# Substitutions in a Designed Minibinder for a 4-Hydroxybenzoyl-CoA Thioesterase Domain Protein

The target is a 4-hydroxybenzoyl-CoA thioesterase domain protein from Parvibaculaceae.

Target sequence: MTAPAWDHENPYVASFKVQDADIDAFGHVNNAVYVRWINDGAWEHSKSLGLDFEKYRELDSGVIVVRHEIDYKSSAMPGETALVATWISANDGRVRLSRRFQICDEATGRTLVRAHTNFAVIALTSGRPRRMPQEFIEGYPVMWPAD

Starting minibinder, the first baseline: ELVRVSFLLAGGGVLTLDLTPEEAEEYYEDQKEFFDDMKEAAREEGDEDYLEELEEFWEEWSELIEKLREAAEERRRQ

Computed backbone of the complex, before any changes:
Amino acid sequence: MTAPAWDHENPYVASFKVQDADIDAFGHVNNAVYVRWINDGAWEHSKSLGLDFEKYRELDSGVIVVRHEIDYKSSAMPGETALVATWISANDGRVRLSRRFQICDEATGRTLVRAHTNFAVIALTSGRPRRMPQEFIEGYPVMWPAD
Amino acid sequence: ELVRVSFLLAGGGVLTLDLTPEEAEEYYEDQKEFFDDMKEAAREEGDEDYLEELEEFWEEWSELIEKLREAAEERRRQ
């Protein structure tokens, strides 16, 4: 088995096995499952960077989803394992953070989903957009693209 | 009467705000001012690429805020 042809170098990759509960009445993985995998993969990546809820509370800063754009390319099948790759694709050092995602089937390498998410940085106490703390500027490095 | 507005945080947490309709509208106007200040700063630095990014981001953000304000008004009318 070769690694999937990721869109860019050095993704963070999370792994999710298709469960029976993920399959709809038509034998396909429910589209909402891909959104769950995207969100979980992004959060796993954030935690691996040291930016978890404890850090968010300490800094009075968090990220909210402003927009998801999701392209469904192929369906995952029962028993397969989805590899969710993510990259920080933009960090303006102010208020905006963006991610790109690619979900591939582990066994075949075929792309199941591509996605793009825009986030806003907010103060947790007020819910207002805020200038991100230095810890977010440094802690969410842009990995898009690689040469 | 208070309108409860909730946002999904990255990581699955929920941020909840309790706002009057007037507070919700003020919230929108405050956010617009925040973004206008950022755009002015980008203009002063001569960063045209970033200014364009801020304009696009404001469009996305303003749509989110407007939908929440509209939802609050709709609930108040019920």
């Amino acid at each position: 088995m070769t690694a999937p042809a990721w869109d860019h170098e050095n993704p963070y990759v999370a792994s999710f096995k298709v469960q029976d509960a993920d399959i709809d009445a038509f034998g396909h993985v429910n589209n909402a499952v891909y959104v769950r995998w995207i969100n979980d993969g992004a959060w796993e990546h954030s935690k691996s960077l040291g930016l978890d809820f404890e850090k968010y509370r300490e800094l009075d800063s968090g990220v909210i989803v402003v927009r998801h754009e999701i392209d469904y390319k192929s369906s995952a099948m029962p028993g397969e394992t989805a590899l969710v790759a993510t990259w920080i694709s933009a960090n303006d050092g102010r208020v905006r953070l963006s991610r790109r995602f690619q979900i591939c089937d582990e066994a075949t390498g075929r792309t199941l989903v591509r996605a793009h998410t825009n986030f806003a940085v907010i103060a947790l106490t007020s819910g207002r957009p805020r200038r991100m703390p230095q810890e977010f500027i440094e802690g969410y490095p842009v990995m898009w693209p690689a040469d | 009467e208070l309108v409860r507005v909730s946002f999904l945080l990255a990581g699955g947490g929920v941020l909840t705000l309790d706002l009057t309709p007037e507070e919700a509208e003020e919230y929108y106007e405050d956010q617009k001012e925040f973004f206008d200040d950022m755009k002015e700063a980008a203009r002063e630095e001569g960063d045209e690429d970033y200014l364009e990014e801020l304009e696009e981001f404001w469009e996305e953000w303003s749509e989110l805020i407007e939908k929440l304000r509209e939802a609050a008004e709709e609930r108040r009318r019920q």

All structures here, and all gains and losses in binding, are computational estimates, not measurements.

## 1. Leu9 to Gly with Glu60 to Leu

In the baseline, Leu9 on the binder's first strand packs against target Leu124, and Glu60 on its second helix hydrogen-bonds to target Asn118. The first mutant replaces both. Predicted binding is much weaker, and the baseline stands. The model finds no reliable placement for this mutant, so its new contacts cannot be read. A likely factor is that leucine at 60 cannot replace the hydrogen bond made by glutamate.

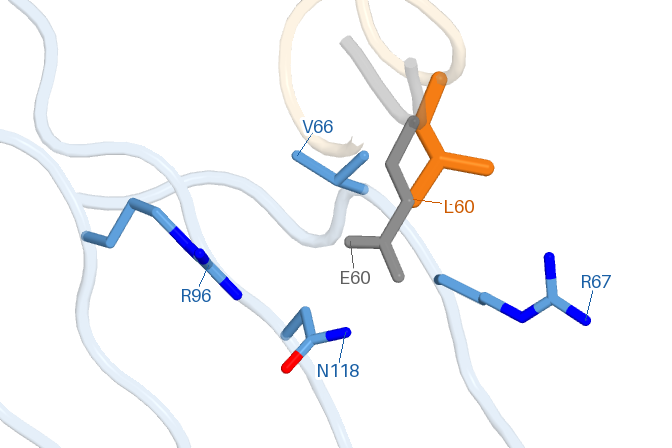
Close-up of Glu60 to Leu, with the old side chain in gray, the new one in orange and target residues Val66, Arg67, Arg96 and Asn118 in blue. Dashes in these pictures mark polar contacts in a single prediction; the text counts only contacts that most of the models share.

## 2. Leu15 to Val with Leu54 to Lys

Leu15, on the second strand, only grazes target Ile122, Ala123, Leu124 and Gly127. Leu54, on the second helix, has no steady contact with the target. The modelled interaction gets much weaker when both are substituted, and the baseline is kept. Again the mutant has no dependable pose. The few contacts these residues made do not explain so large a drop.

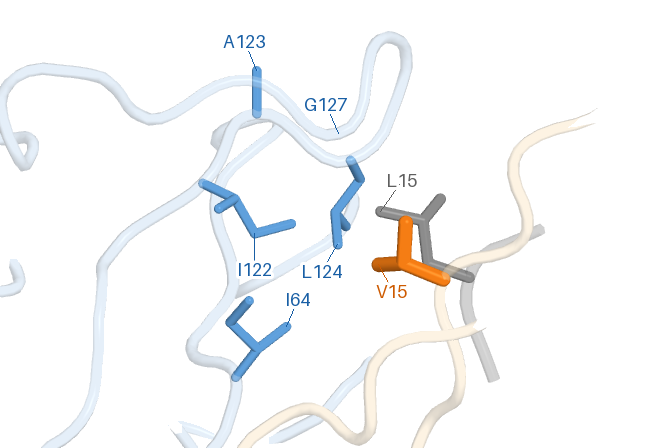
Close-up of Leu15 to Val, laid onto the earlier design's pose, with target residues Ile64, Ile122, Ala123, Leu124 and Gly127.

## 3. Glu45 to Tyr with Phe57 to Gln

Glu45, on the first helix, lies at the edge of the interface, just reaching target Arg94. Phe57, on the second helix, packs against target Val95, Arg96 and Ala120. With both substitutions, predicted binding is far weaker than the baseline's, which remains in place. No trustworthy pose emerges. Glutamine is polar and lacks an aromatic ring, so it probably suits the contacts with Val95 and Ala120 less well than phenylalanine.

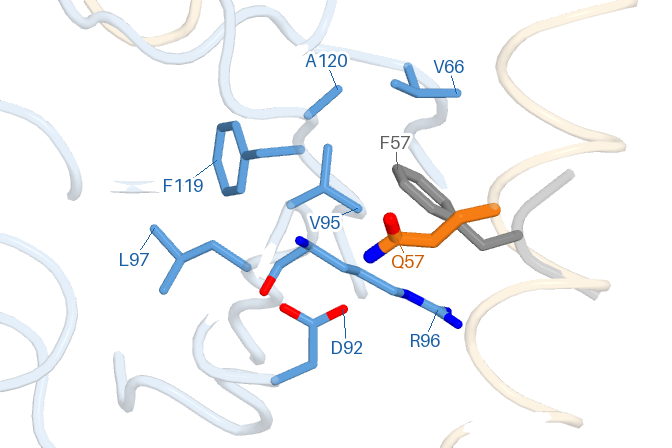
Close-up of Phe57 to Gln, laid onto the earlier design's pose, with target residues Val66, Asp92, Val95, Arg96, Leu97, Phe119 and Ala120.

## 4. Phe7 to Leu with Glu60 to Arg

Phe7, on the first strand, packs against target Ile64. Glu60 is again the hydrogen-bonding partner of target Asn118. This mutant keeps a hydrophobic side chain at 7 but reverses the charge at 60. The modelled interaction gets much weaker, and neither substitution is carried forward. The pose is too uncertain to show new contacts. Placing a positive charge on a binder that faces an arginine-rich surface is a plausible cause.

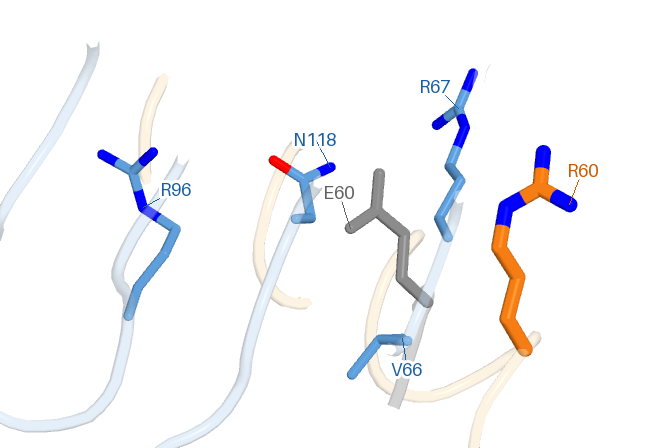
Close-up of Glu60 to Arg, with target residues Val66, Arg67, Arg96 and Asn118.

## 5. Phe34 to Trp with Trp61 to Phe

Phe34, on the first helix, packs against target Val95, Pro129 and Arg130. Trp61, on the second helix, covers target Ile64, Val66, Ala120 and Pro129. The mutant moves the larger aromatic ring from one helix to the other. Predicted binding is much stronger, so Trp34 and Phe61 both enter the baseline. Trp34 keeps the old contacts and adds target Arg131, while Phe61 retains only Pro129. Elsewhere, Leu8 now packs against target Val65 and Leu17 against Gly127. The broader ring at 34 may account for part of the gain, but the pair was tested together.

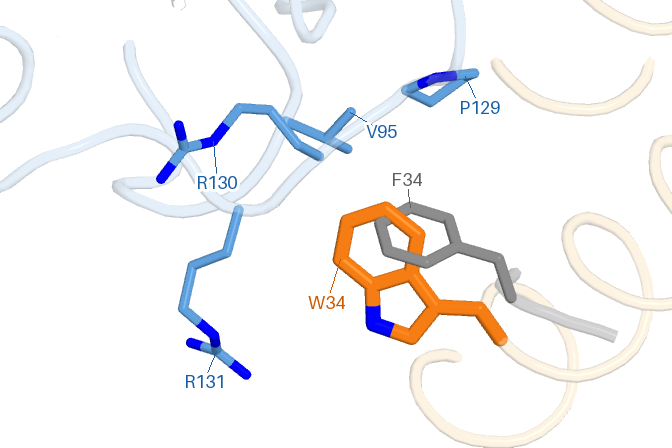
Close-up of Phe34 to Trp, with target residues Val95, Pro129, Arg130 and Arg131.

## 6. Leu8 to Glu with Leu64 to Asn

Leu8, on the first strand, packs against target Val65 and also pairs with it through a backbone hydrogen bond. Leu64, on the second helix, packs against target Val66. Both substitutions exchange a hydrophobic side chain for a polar one. Predicted binding is much weaker, and the baseline is unchanged. The model gives no clear pose. Facing valines with a charge and an amide is probably unfavorable, though the two effects cannot be separated.

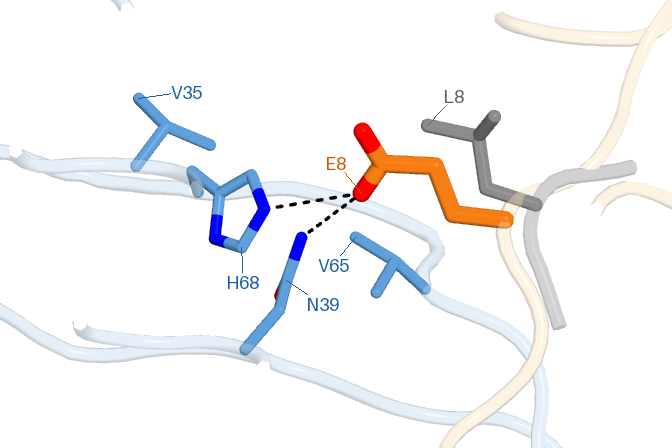
Close-up of Leu8 to Glu, with target residues Val35, Asn39, Val65 and His68.

## 7. Leu9 to Met with Tyr27 to Phe

Leu9 now has light contact with target Val63, Ile64, Ile122 and Leu124. Tyr27, on the first helix, packs against target Arg128 and Pro129, and its side chain hydrogen-bonds to the backbone of Gly127. The modelled interaction gets much weaker in the mutant, which is set aside. Its pose is unresolved. Phenylalanine has no hydroxyl, so the hydrogen bond to Gly127 cannot form, a probable contributor.

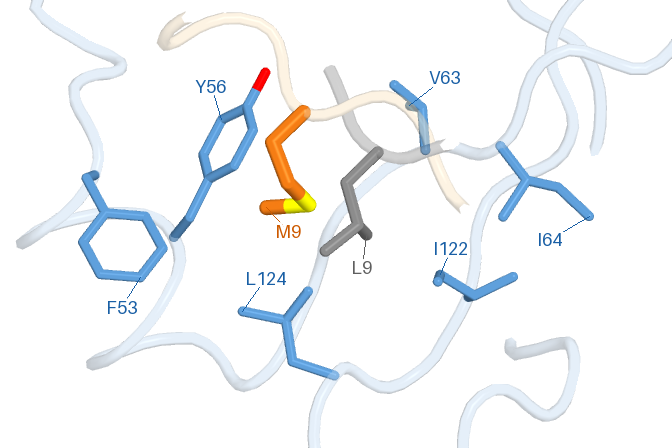
Close-up of Leu9 to Met, with target residues Phe53, Tyr56, Val63, Ile64, Ile122 and Leu124.

## 8. Ala10 to Met with Trp34 to Phe

Ala10, in the loop after the first strand, packs against target Trp43 and Val63 and shares a backbone hydrogen bond with Val63. Trp34 packs against target Val95, Pro129, Arg130 and Arg131. Substituting both gives weaker predicted binding, and the baseline holds. Met10 keeps its earlier contacts and adds target Ala42 and Phe119, but Phe34 is left with only Val95 and Arg130. The smaller ring at 34 may cost more than the longer side chain at 10 returns.

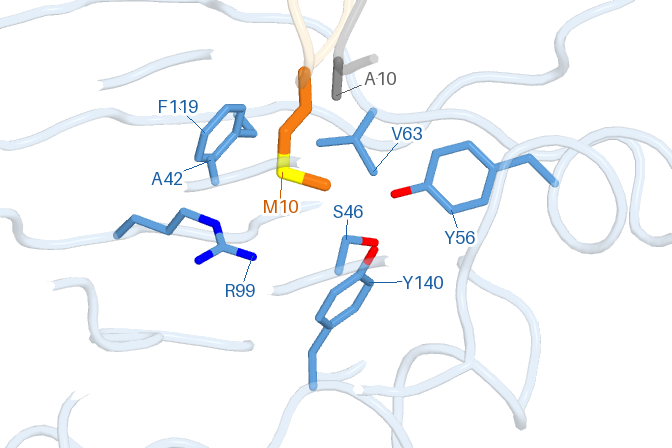
Close-up of Ala10 to Met, with target residues Ala42, Ser46, Tyr56, Val63, Arg99, Phe119 and Tyr140.

## 9. Leu9 to Val with Asp30 to Asn

Leu9 is in the same light contact with the target as before. Asp30, on the first helix, forms a salt bridge with target Arg128. Together the substitutions make predicted binding much weaker, and neither is retained. The mutant's placement is unclear. Asparagine carries no charge, so losing the salt bridge is a reasonable partial explanation.

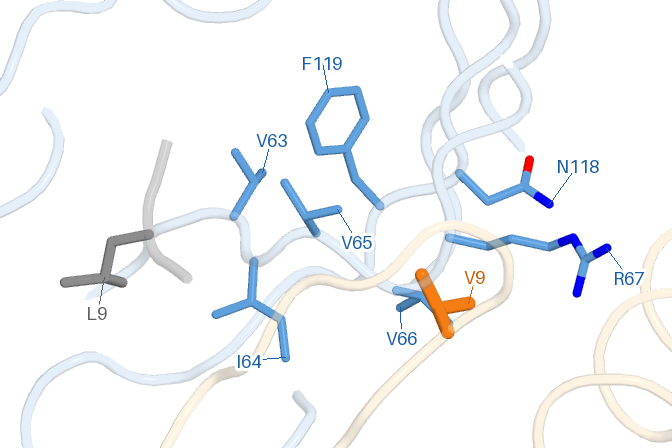
Close-up of Leu9 to Val, laid onto the earlier design's pose, with target residues Val63, Ile64, Val65, Val66, Arg67, Asn118 and Phe119.

## 10. Ala10 to Leu with Phe57 to Trp

Ala10 still packs against target Trp43 and Val63, with its backbone hydrogen bond to Val63. Phe57 sits against target Val66, Arg96, Phe119 and Ala120. This mutant enlarges both side chains. The modelled interaction gets much weaker, leaving the baseline as it was. No firm pose is available. Tryptophan may be too large for the space phenylalanine fills at 57, but leucine at 10 could also be responsible.

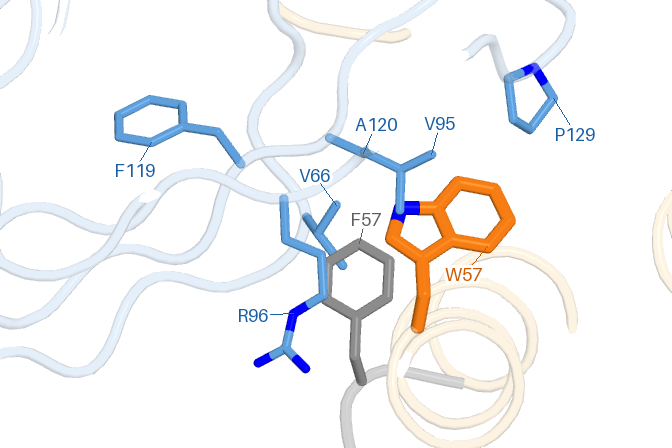
Close-up of Phe57 to Trp, with target residues Val66, Val95, Arg96, Phe119, Ala120 and Pro129.

## 11. Ala10 to Met with Gln31 to Ser

Ala10 has the same contacts as in the previous mutant's baseline. Gln31, on the first helix, packs against target Pro129. Here methionine at 10 is paired with a small polar residue at 31. Predicted binding is stronger, and Met10 and Ser31 join the baseline. Met10 reaches target Ala42, Trp43, Val63, Arg99, Phe119 and Tyr140 while keeping the backbone hydrogen bond, and Ser31 still touches Pro129. The long, flexible hydrophobic side chain at 10 probably helps, although Ser31 may contribute too.

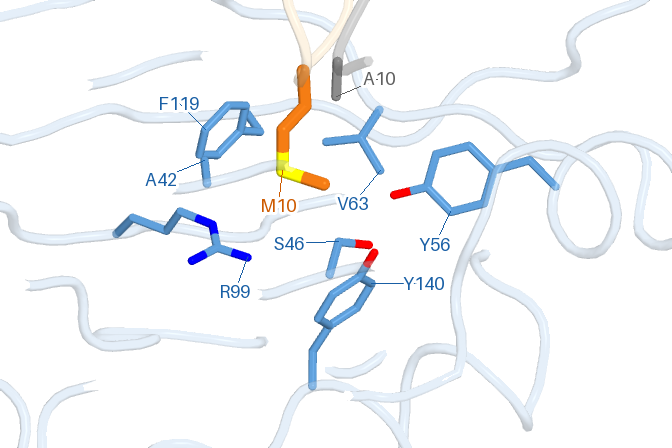
Close-up of Ala10 to Met, with target residues Ala42, Ser46, Tyr56, Val63, Arg99, Phe119 and Tyr140.

## 12. Phe7 to Leu with Leu64 to Asn

Phe7 packs against target Ile64, and Leu64 against target Val66. The mutant removes an aromatic ring from the strand and a hydrophobic side chain from the helix. Predicted binding is much weaker, and the baseline does not change. Leu7 keeps Ile64 and gains Gly127, whereas Asn64 scarcely meets Val66. The salt bridge between Glu26 and target Arg128 also disappears. Polar asparagine is likely a poor match for valine.

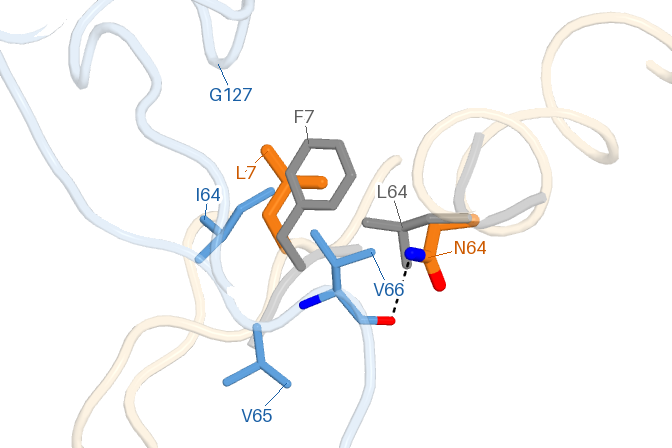
Close-up of Phe7 to Leu and Leu64 to Asn, with target residues Ile64, Val65, Val66 and Gly127.

## 13. Ser31 to Val with Phe57 to Asn

Ser31 packs against target Pro129. Phe57 touches target Val66, Val95, Arg96, Phe119 and Ala120. With both replaced, the modelled interaction gets much weaker, and the mutant is not adopted. Val31 stays on Pro129. Asn57 gains a hydrogen bond to Arg96 but, apart from Arg96 itself, gives up every residue Phe57 touched. One polar interaction probably does not repay that hydrophobic loss.

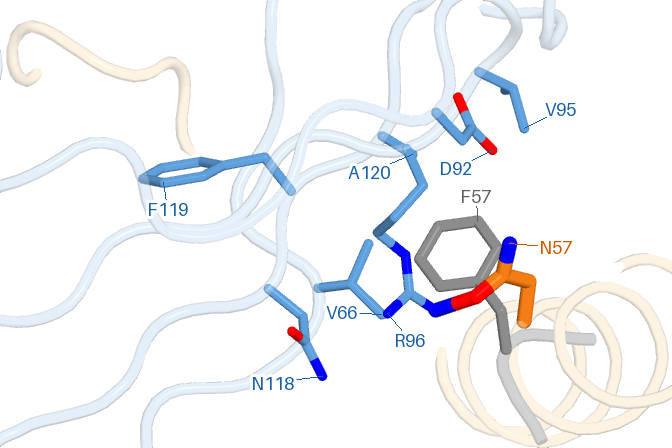
Close-up of Phe57 to Asn, with target residues Val66, Asp92, Val95, Arg96, Asn118, Phe119 and Ala120.

## 14. Trp34 to Phe with Phe61 to Trp

Trp34 packs against target Val95, Pro129, Arg130 and Arg131, and Phe61 against Ala120 and Pro129. This mutant returns both positions to their starting residues while keeping Met10 and Ser31. Predicted binding is weaker, so Trp34 and Phe61 stay. Phe34 retains all four contacts, and Trp61 gains target Ile64, Val66 and Ile122. The local contacts therefore do not explain the loss, though the Glu26 salt bridge with target Arg128 is gone.

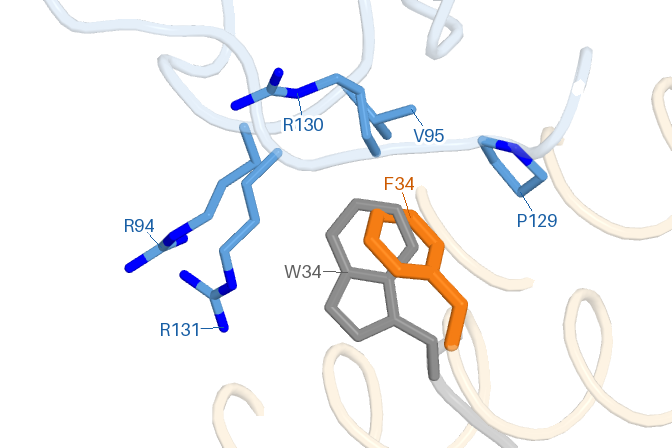
Close-up of Trp34 to Phe, with target residues Arg94, Val95, Pro129, Arg130 and Arg131.

## 15. Tyr27 to Glu with Phe35 to Ile

Tyr27 hydrogen-bonds to the backbone of target Gly127 and packs against Gly127, Arg128 and Pro129. Phe35, also on the first helix, packs against target Val95. The modelled interaction gets weaker with both substitutions, and the baseline is retained. Glu27 forms a salt bridge with Arg128 but loses Gly127 and Pro129, while Ile35 has no steady target contact. The new charge pair apparently does not make up for the lost aromatic contacts.

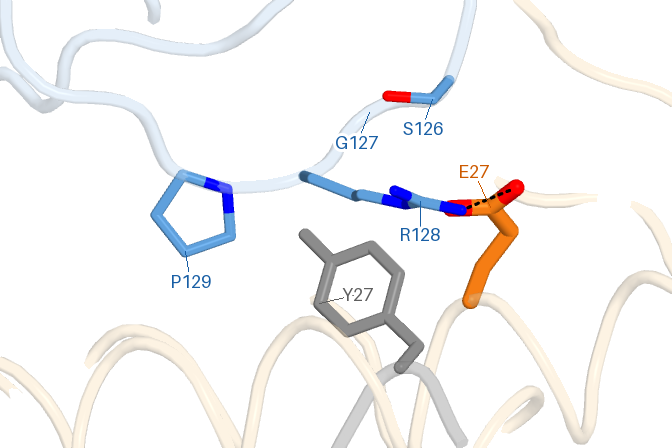
Close-up of Tyr27 to Glu, with target residues Ser126, Gly127, Arg128 and Pro129.

## 16. Phe7 to Trp with Glu60 to Asp

Phe7 packs against target Ile64. Glu60 packs against target Arg67 and hydrogen-bonds to Asn118. The mutant enlarges the ring at 7 and shortens the acid at 60. Predicted binding is much weaker, and neither change is kept. Trp7 still meets Ile64. Asp60 forms a salt bridge with Arg67 but no longer bonds to Asn118, perhaps because its side chain is shorter.

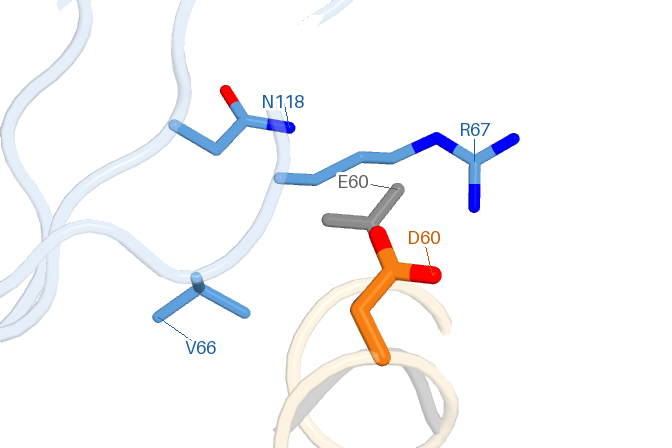
Close-up of Glu60 to Asp, with target residues Val66, Arg67 and Asn118.

## 17. Phe7 to Leu with Tyr27 to Phe

The residues replaced are Phe7, on target Ile64, and Tyr27, which touches target Gly127, Arg128 and Pro129 and hydrogen-bonds to the Gly127 backbone. Both new residues are hydrophobic. The mutant shows weaker predicted binding, and the baseline persists. Leu7 holds Ile64 and adds Gly127. Phe27 keeps Gly127 and Arg128 but loses Pro129 and the hydrogen bond, and the missing hydroxyl is a likely part of the cost.

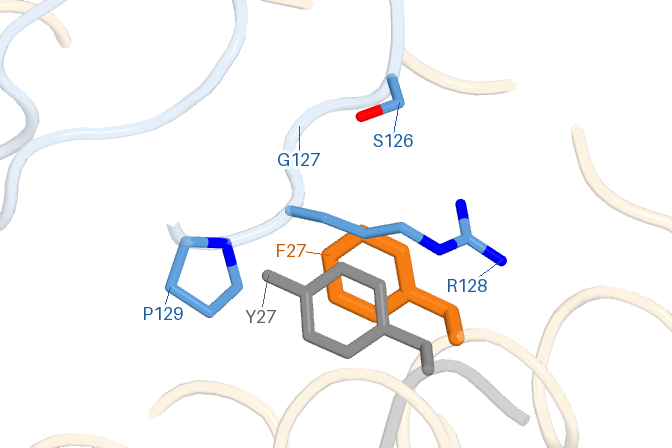
Close-up of Tyr27 to Phe, with target residues Ser126, Gly127, Arg128 and Pro129.

## 18. Tyr27 to Leu with Glu60 to Asp

Tyr27 and Glu60 have the baseline contacts already described: Tyr27 with target Gly127, Arg128 and Pro129, and Glu60 with Arg67 and Asn118. Replacing both makes the modelled interaction much weaker, and the baseline remains. Leu27 touches only Arg128, and Asp60 again exchanges the Asn118 hydrogen bond for a salt bridge with Arg67. Leucine has neither the ring nor the hydroxyl of tyrosine, which probably adds to the loss.

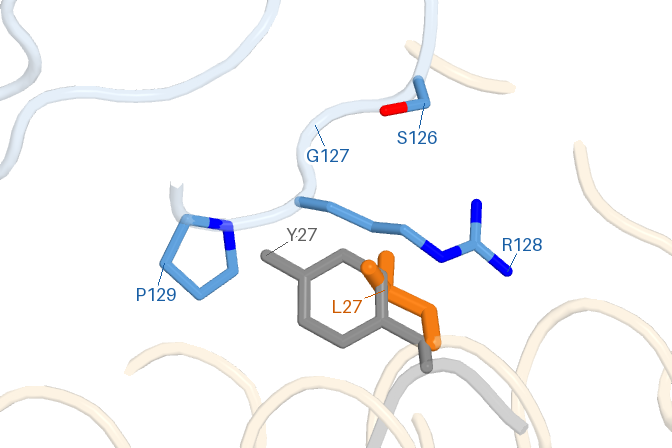
Close-up of Tyr27 to Leu, with target residues Ser126, Gly127, Arg128 and Pro129.

## The best design

The last baseline is the overall best, with predicted binding much stronger than that of the starting design. It carries Met10, Ser31, Trp34 and Phe61.

Final minibinder: ELVRVSFLLMGGGVLTLDLTPEEAEEYYEDSKEWFDDMKEAAREEGDEDYLEELEEFWEEFSELIEKLREAAEERRRQ

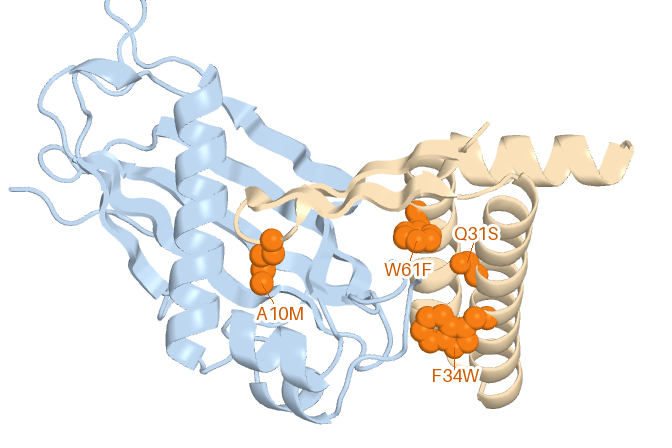
The whole final complex, with the target in pale blue, the binder in pale orange and the side chains that differ from the start as orange spheres.

## What this target wants from a binder

The predictions favor a hydrophobic first strand and loop. Phe7 sits on target Ile64, and its replacement by leucine or tryptophan always accompanies a predicted loss. Leu9 tolerates none of the glycine, methionine or valine substitutions tried, though always with a partner, and its light contacts do not explain why. At 10, methionine appears in both a stronger and a weaker predicted binder. The weaker one also loses Trp34, which suggests that Met10 is welcome and Trp34 is valuable.

On the first helix, the predictions favor a broad aromatic residue at 34, against Val95, Pro129 and the neighboring arginines. At 27 they favor tyrosine, which combines a ring with a hydrogen bond to the Gly127 backbone; phenylalanine, glutamate and leucine all coincide with weaker predicted binding. Acids at 26 and 30 suit Arg128. Position 31 needs only modest contact with Pro129.

On the second helix, phenylalanine is favored at 57, since glutamine, asparagine and tryptophan all accompany large predicted losses. Glutamate is favored at 60, where even aspartate appears only in mutants with much weaker predicted binding. Leucine suits 64: alongside the same Phe7 to Leu change, Asn64 goes with a larger predicted loss than Phe27 does. Phenylalanine at 61 is supported only in combination with Trp34.

What the predictions advise against is polar side chains facing Val65 and Val66, a positive charge at 60, and giving up broad hydrophobic contact for a single new polar one. Because every mutant carries two substitutions, these preferences are inferences about each position, not isolated effects.